Interviewer: The target is a ChrR-like cupin domain-containing protein from Olsenella.

Target sequence: MGKSQNGVTVFLPQDLNPAEHVFVSPRSGAKHQAITLHDDPKTGMNVQLTRYEKGMPLSVHTHESGKGMYVLRGTLHTDQGDLPAGSFVWWDAGTPMFHGATAAEDVDVLFIMDGPFDISYTGDVERV

Starting minibinder sequence: SIYVTKMTKNQVLQVIFDLRSLMKELKKLNKNKKASKTKKGKKKRRRLIKQIIAALALLIIYLQ

Backbone model:
């Protein structure tokens, strides 16, 4: 059971299921699964536990905020290659990127954005 | 088809930005009268309209 006390919020593992928050993108067909761990209303910085489904479509995109991912489980397929669990990647604001799962298995990442979410697409949707 | 559960704030923003991108793409296609009248252009317009309607439906579901 999680608890919130004196400005501290704790998520326990069984309260953290990215599949509780899902949509399938009409633009790309990608399944988006995440649970928000933190969202600072002052700066817009946010932290998500994110799952990318195996074989998900990929889109080259940019953000106006910096974005990072720590790979918790599986392999993150990115513009920088395949990153195994334990890897960390950071894309500065404005840097073109893609990221998702491989064809073989889902990937879980700790997703960090240092400002408000936005997205701009710079290429066509690609299948893995 | 629309598959959705309770969206997070970031997911709602994702849908909004995706909708904006789709609308820009449709506007660009319509401005290019030559390309828009081809068989490929007509198919692309139908696909874009379908995608836009689906994105709007996601936002409507969220607001309920």
């Amino acid at each position: 059971m999680g608890k919130s006390q004196n400005g501290v919020t704790v998520f326990l593992p069984q309260d953290l299921n990215p599949a509780e928050h899902v949509f399938v993108s009409p633009r790309s067909g990608a399944k988006h699964q995440a649970i928000t761990l933190h969202d600072d209303p002052k700066t817009g910085m946010n932290v998500q536990l994110t799952r990318y489904e195996k074989g998900m479509p990929l889109s080259v995109h940019t953000h106006e905020s910096g974005k990072g991912m720590y790979v918790l489980r599986g392999t993150l397929h990115t513009d920088q290659g395949d990153l195994p669990a334990g890897s960390f990647v950071w894309w500065d604001a404005g840097t073109p990127m893609f990221h998702g799962a491989t064809a073989a298995e889902d990937v879980d990442v700790l997703f960090i954005m240092d400002g408000p979410f936005d997205i701009s697409y710079t290429g066509d949707v690609e299948r893995v | 088809s629309i598959y959705v559960t309770k969206m997070t704030k970031n997911q709602v923003l994702q849908v909004i930005f995706d909708l904006r991108s789709l609308m820009k793409e449709l506007k660009k296609l319509n401005k290019n009268k030559k390309a828009s009248k081809t068989k490929k252009g007509k198919k692309k317009r139908r696909r874009l309209i379908k995608q836009i309607i689906a994105a709007l439906a996601l936002l409507i579901i969220y607001l309920q």

Designer: Every structure and every effect on binding discussed here is predicted by computation, not measured.

Interviewer: What happens with Y3→G and Q51→I in the binder?

Designer: That design ranks far worse. Y3, in the binder's strand, lies against target V22 and V24 and forms a backbone hydrogen bond with V24. Glycine keeps none of this, perhaps because it is small and flexible. Isoleucine at 51, in the third helix, still meets target P26 but loses glutamine's hydrogen bonds to the backbone of P26 and R27. Either loss could matter.

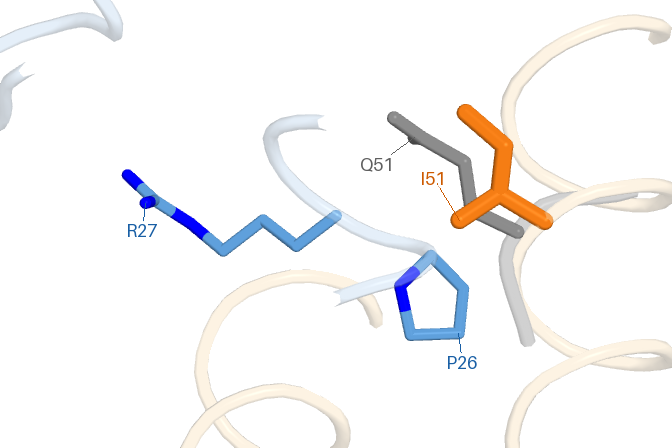
Q51→I beside target P26 and R27, with the old side chain gray, the new one orange and target residues blue. Only one of the repeated predictions is pictured each time, with dashes for its possible hydrogen bonds; the text follows the consensus of the predictions, so the two can differ.

Interviewer: And Y3→F with F17→Y?

Designer: It ranks about level with the parent, which stays. F3 preserves the contacts with target V22 and V24, backbone bond included. Y17, in the first helix, covers target F117, D118 and I119 as phenylalanine does. Both sites seem to accept either ring.

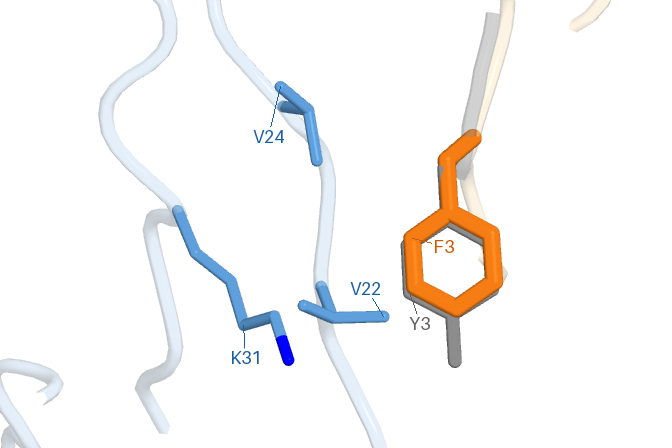
Y3→F with target V22, V24 and K31.

Interviewer: How about K9→R and S21→K, both in the first helix?

Designer: This pair ranks worse. Arginine keeps the positive charge but loses K9's salt bridge to target D39. K21 retains serine's contact with target Y121 and also reaches R27, where like charges may be unwelcome.

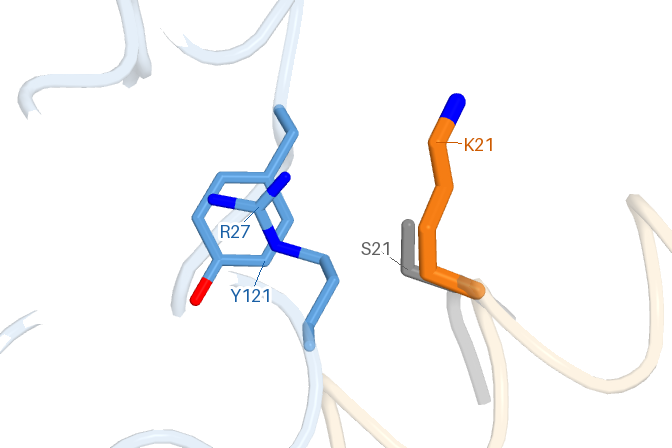
S21→K with target R27 and Y121.

Interviewer: What do M7→I and D18→Q do?

Designer: The design ranks far worse, and the prediction cannot place it reliably on the target. In the parent, loop residue M7 rests against target F23, while D18 hydrogen-bonds to target S25 and Y121 beside R27. Removing a negative charge near that arginine could hurt, as could branching at 7, but the new contacts are unknown.

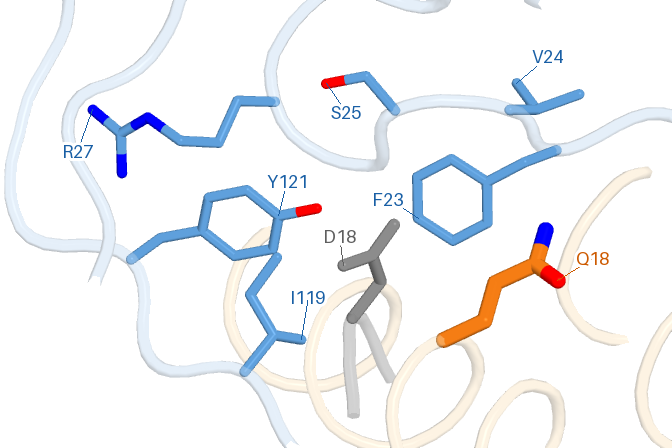
D18→Q with target F23, V24, S25, R27, I119 and Y121.

Interviewer: Suppose the first helix takes Q11→N and L13→K.

Designer: Then it ranks far worse. Q11 hydrogen-bonds to the backbone of target H21 and H32 and lies against H21 and F23. Asparagine keeps only the F23 contact, probably because its amide falls short. K13 still meets target F117, though it brings a charge to a hydrophobic contact. The binder's Y3 also loses its backbone bond.

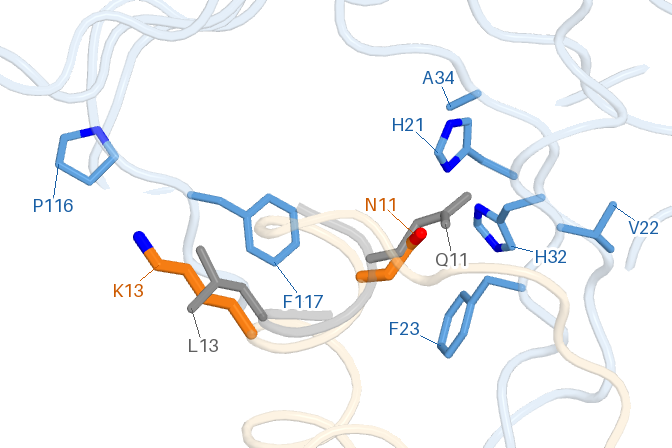
Q11→N and L13→K with target H21, V22, F23, H32, A34, P116 and F117.

Interviewer: What about T8→S together with F17→Y?

Designer: Worse than the parent is how that one ranks. S8, in the loop before the first helix, still touches target H21, and Y17 keeps the ring's usual partners, so the contacts don't explain the drop. F17→Y was tolerated alongside Y3→F, which casts suspicion on serine without proving it responsible.

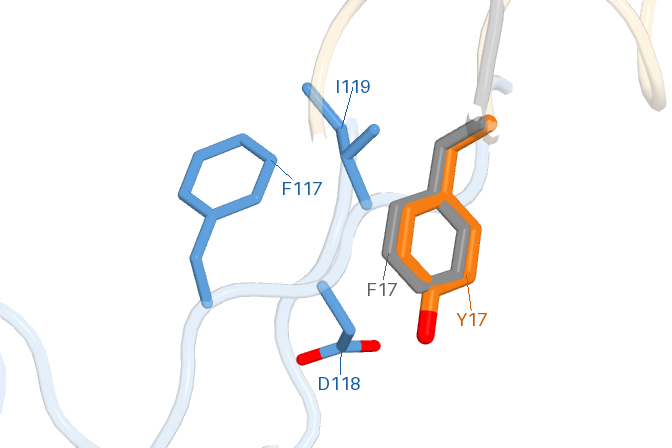
F17→Y with target F117, D118 and I119.

Interviewer: Where do Q11→L and A55→K land?

Designer: They rank far worse, with no trustworthy arrangement of the complex. Leucine cannot form Q11's side-chain hydrogen bonds to the target backbone, and lysine adds bulk and charge where A55, in the third helix, just grazes target P26. Both explanations are inferences from the parent's structure.

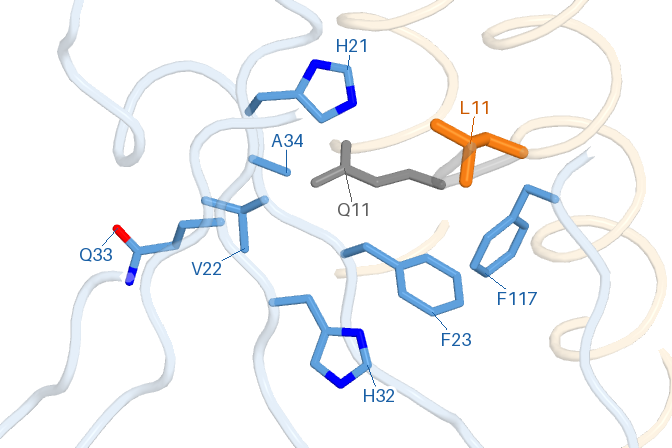
Q11→L with target H21, V22, F23, H32, Q33, A34 and F117.

Interviewer: And F17→A with L22→F?

Designer: The result ranks worse. Alanine gives up the ring's coverage of target F117 and D118 and hardly reaches I119. F22, further along the helix, adds target P26 to leucine's contact with R27, but binder Q14 loses touch with target F23 and H32. The added ring apparently fails to make up for the losses.

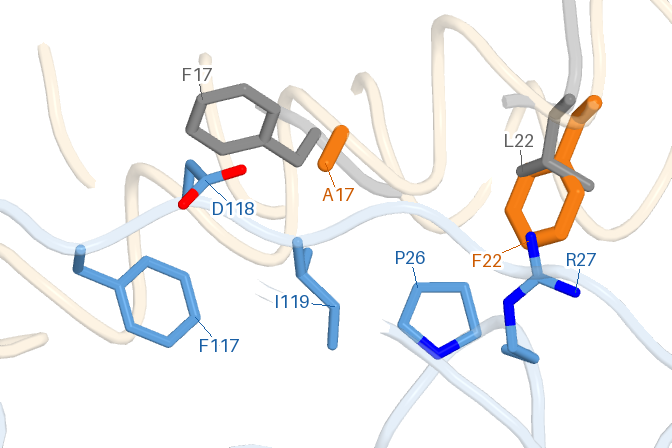
F17→A and L22→F with target P26, R27, F117, D118 and I119.

Interviewer: How does K9→R fare with Q51→M?

Designer: It ranks far worse. R9 again misses the salt bridge to target D39. Methionine only brushes target P26 and R27, lacking the amide that bonds to their backbone. The binder's strand also loses contacts with target F23 and V24, so the damage may extend beyond the mutated sites.

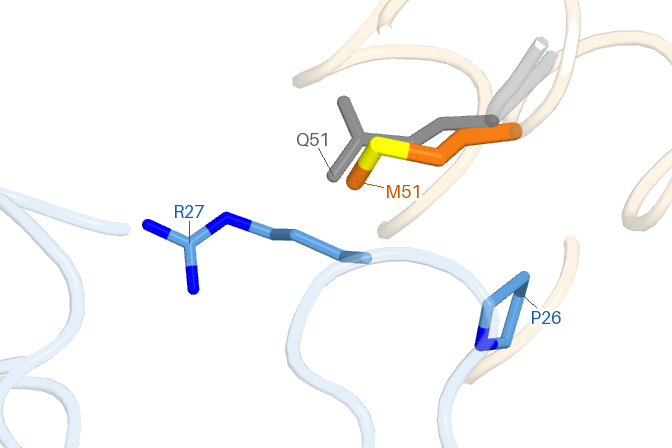
Q51→M with target P26 and R27.

Interviewer: What follows from L13→E and Q14→I?

Designer: A design that ranks worse. E13 still meets target F117, but puts an acid against an aromatic ring. I14, in the same helix, retains glutamine's contacts with target F23, H32 and F117 while losing its hydrogen bond to Y121. Binder D18 loses its own bond to Y121, and F17 slips off target F117 and D118, suggesting a disturbance along this face.

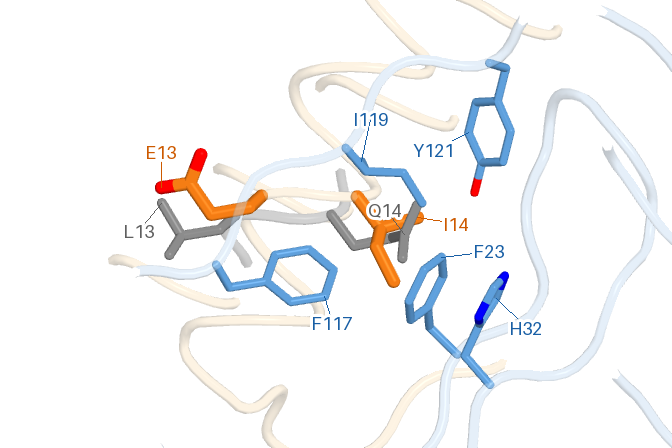
Q14→I and L13→E with target F23, H32, F117, I119 and Y121.

Interviewer: And V15→I plus F17→L?

Designer: These rank worse too. I15, in the first helix, still touches target F23, and L17 still spans target F117, D118 and I119. The partners are unchanged and offer no explanation. Leucine may fit less well than a flat ring, or isoleucine may crowd its site.

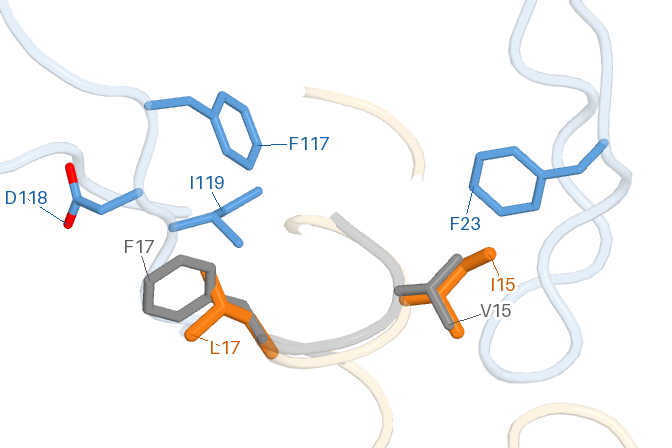
F17→L and V15→I with target F23, F117, D118 and I119.

Interviewer: What about K6→E and L22→M?

Designer: The ranking is essentially unchanged, and the parent is kept. Loop residue 6 hydrogen-bonds to target H21 through its own backbone, which may be why reversing its charge is tolerated. Methionine takes over leucine's contact with target R27. Binder D18 loses its bond to target S25 without an evident penalty.

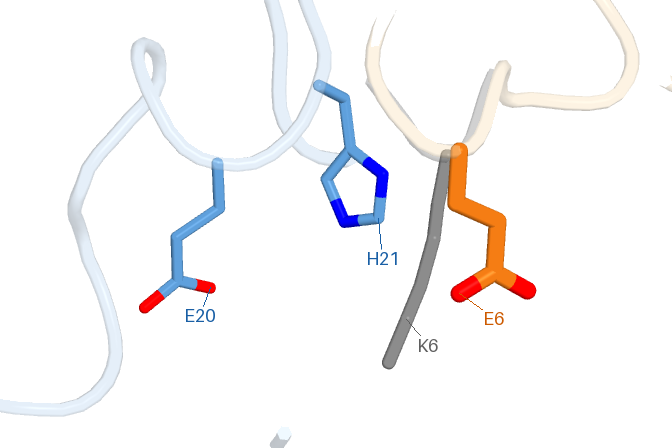
K6→E with target E20 and H21.

Interviewer: How do T8→N and R20→Q compare?

Designer: They rank much like the parent and aren't carried forward. N8 exchanges threonine's contact with target H21 for a hydrogen bond to Q48. Binder R20, in the first helix, only skims target I119 and S120, and glutamine has no lasting partner. The binder's strand loses contacts while Q11 and S21 gain hydrogen bonds, so gains and losses may cancel.

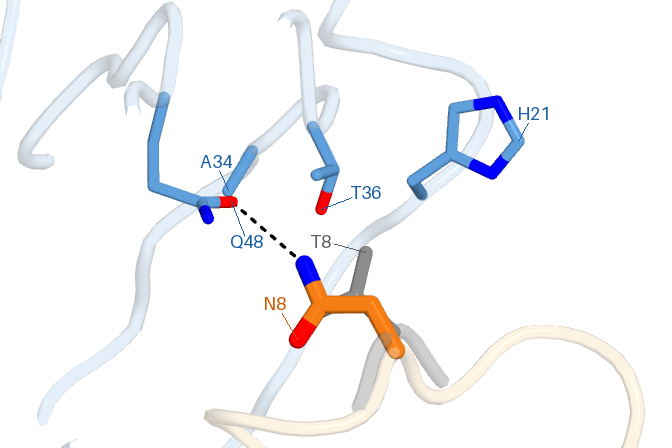
T8→N with target H21, A34, T36 and Q48.

Interviewer: And K9→Y with Q11→V?

Designer: This design ranks far worse. Tyrosine cannot replace the salt bridge to target D39. Valine touches target F23 but has no way to bond to the backbone of H21 and H32. The binder shifts position, and its strand loses contacts with target F23 and V24. Every replacement of Q11 has fared badly, though always beside another mutation.

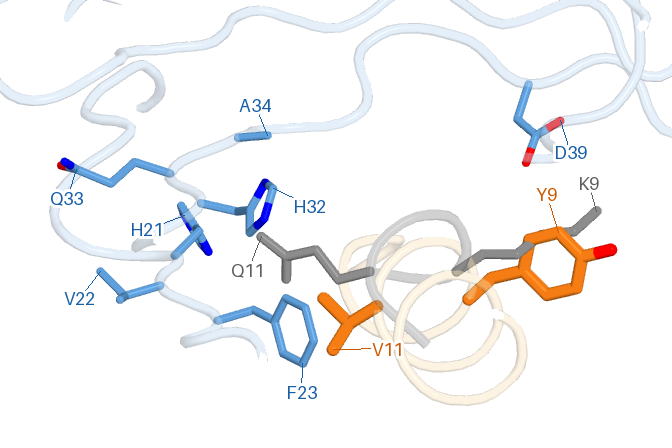
Q11→V and K9→Y with target H21, V22, F23, H32, Q33, A34 and D39.

Interviewer: What happens with N10→Y and D18→E?

Designer: The design ranks better and becomes the parent. N10, early in the first helix, hydrogen-bonds to target N46 and touches F117. Tyrosine spreads across target T36, D39, N46, Q48 and F117, with a hydrogen bond now to D39. E18 keeps the negative charge and the bonds to target S25 and Y121, adding one to the R27 backbone. Longer reach plausibly helps at both sites, but the credit can't be divided.

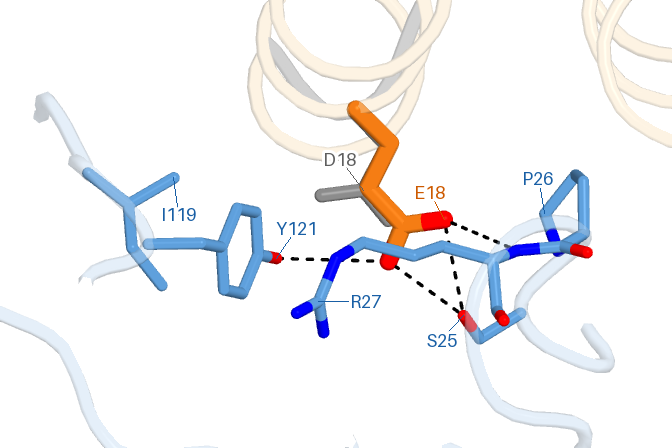
D18→E with target S25, P26, R27, I119 and Y121.

Interviewer: On that parent, what do F17→L and L22→K do?

Designer: Together they rank far worse. L17 again keeps the ring's partners. L22 scarcely reaches target R27 in this parent, whereas lysine lies against it, bringing positive charges together, and binder E18 sits less snugly against target S25. Repulsion is plausible, although the earlier design with F17→L also dropped.

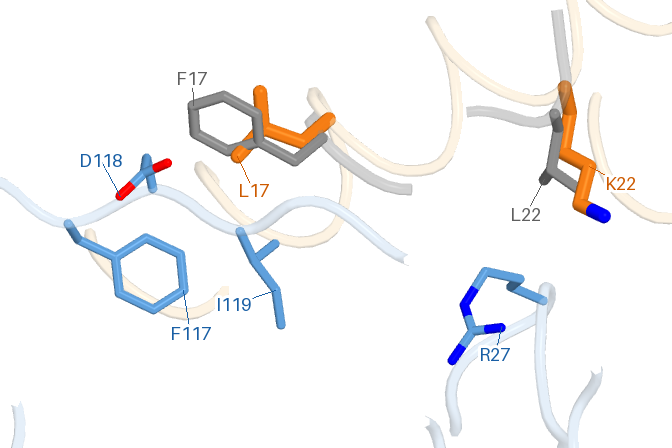
F17→L and L22→K with target R27, F117, D118 and I119.

Interviewer: And R20→E with Q51→F?

Designer: Against the parent, that ranks far worse. The binder's new glutamate loses arginine's faint contact with target I119 and S120. F51 touches target P26 but forfeits the hydrogen bond to the R27 backbone, and binder A54 comes away from P26. Isoleucine, methionine and phenylalanine at 51 all accompany large drops, which suggests the amide matters.

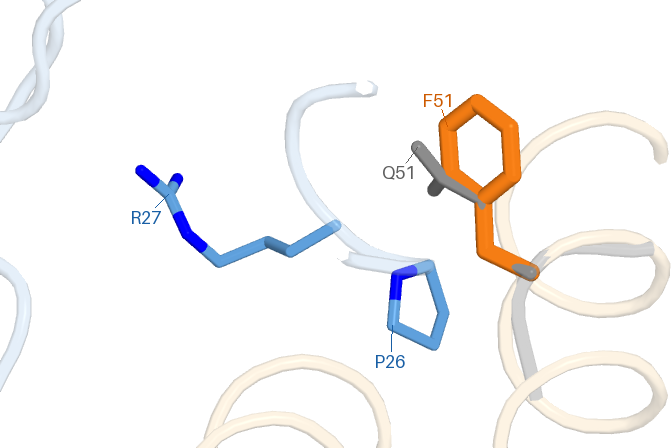
Q51→F with target P26 and R27.

Interviewer: What about K6→N and A54→D?

Designer: This one ranks better, and both mutations are kept. N6 preserves the backbone bond to target H21, and D54, in the third helix, touches target P26 as alanine does. Elsewhere, binder V4 regains target F23 and Q11 regains its bond to the H32 backbone, while T5 loses side-chain bonds to the backbone of target E20 and V22. The contacts give no clear reason for the gain.

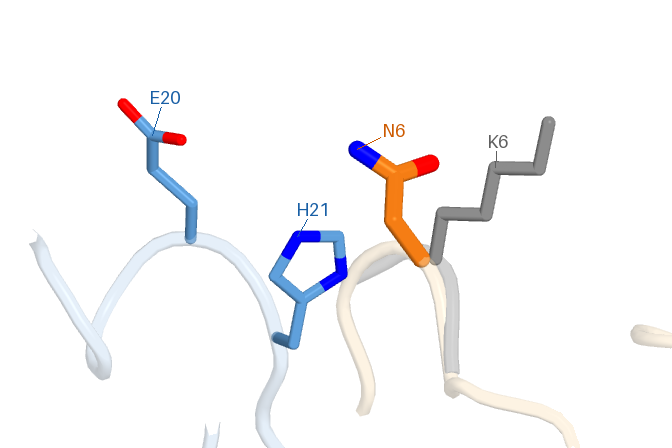
K6→N with target E20 and H21.

Interviewer: Which design comes out best overall?

Designer: That one, carrying K6→N, N10→Y, D18→E and A54→D. It ranks far better than the start, and its interface is predicted with confidence.

Final sequence: SIYVTNMTKYQVLQVIFELRSLMKELKKLNKNKKASKTKKGKKKRRRLIKQIIDALALLIIYLQ

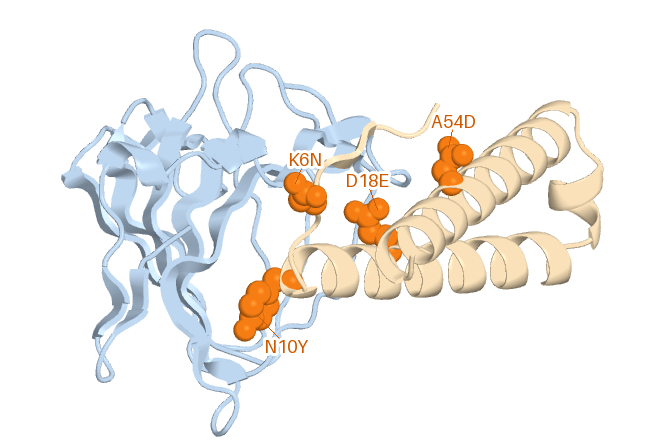
The final complex, with the target pale blue, the binder pale orange and side chains that differ from the start as orange spheres.

Interviewer: So what does this target want from a binder?

Designer: The predictions favor a short strand paired with target V22 and V24, with an aromatic residue at binder position 3, followed by a helix mixing hydrophobic contacts with well-placed polar groups. Binder M7, Q11, Q14 and V15 gather around target F23, with Q11 reaching the target backbone. K9 pairs with target D39, and Y10 covers the surface beside it. L13 and a ring at 17 meet target F117, while an acid at 18, glutamate in the best design, engages target S25, R27 and Y121. In the third helix, Q51 bonds to the backbone of target P26 and R27.

The predictions disfavor glycine at 3, replacing K9 or the glutamines at 11, 14 and 51, charging position 13, losing the ring at 17 or the acid at 18, and placing lysine near target R27. Positions 6 and 54 appear more accommodating. Since every mutation comes paired with another, each single-position preference remains an inference.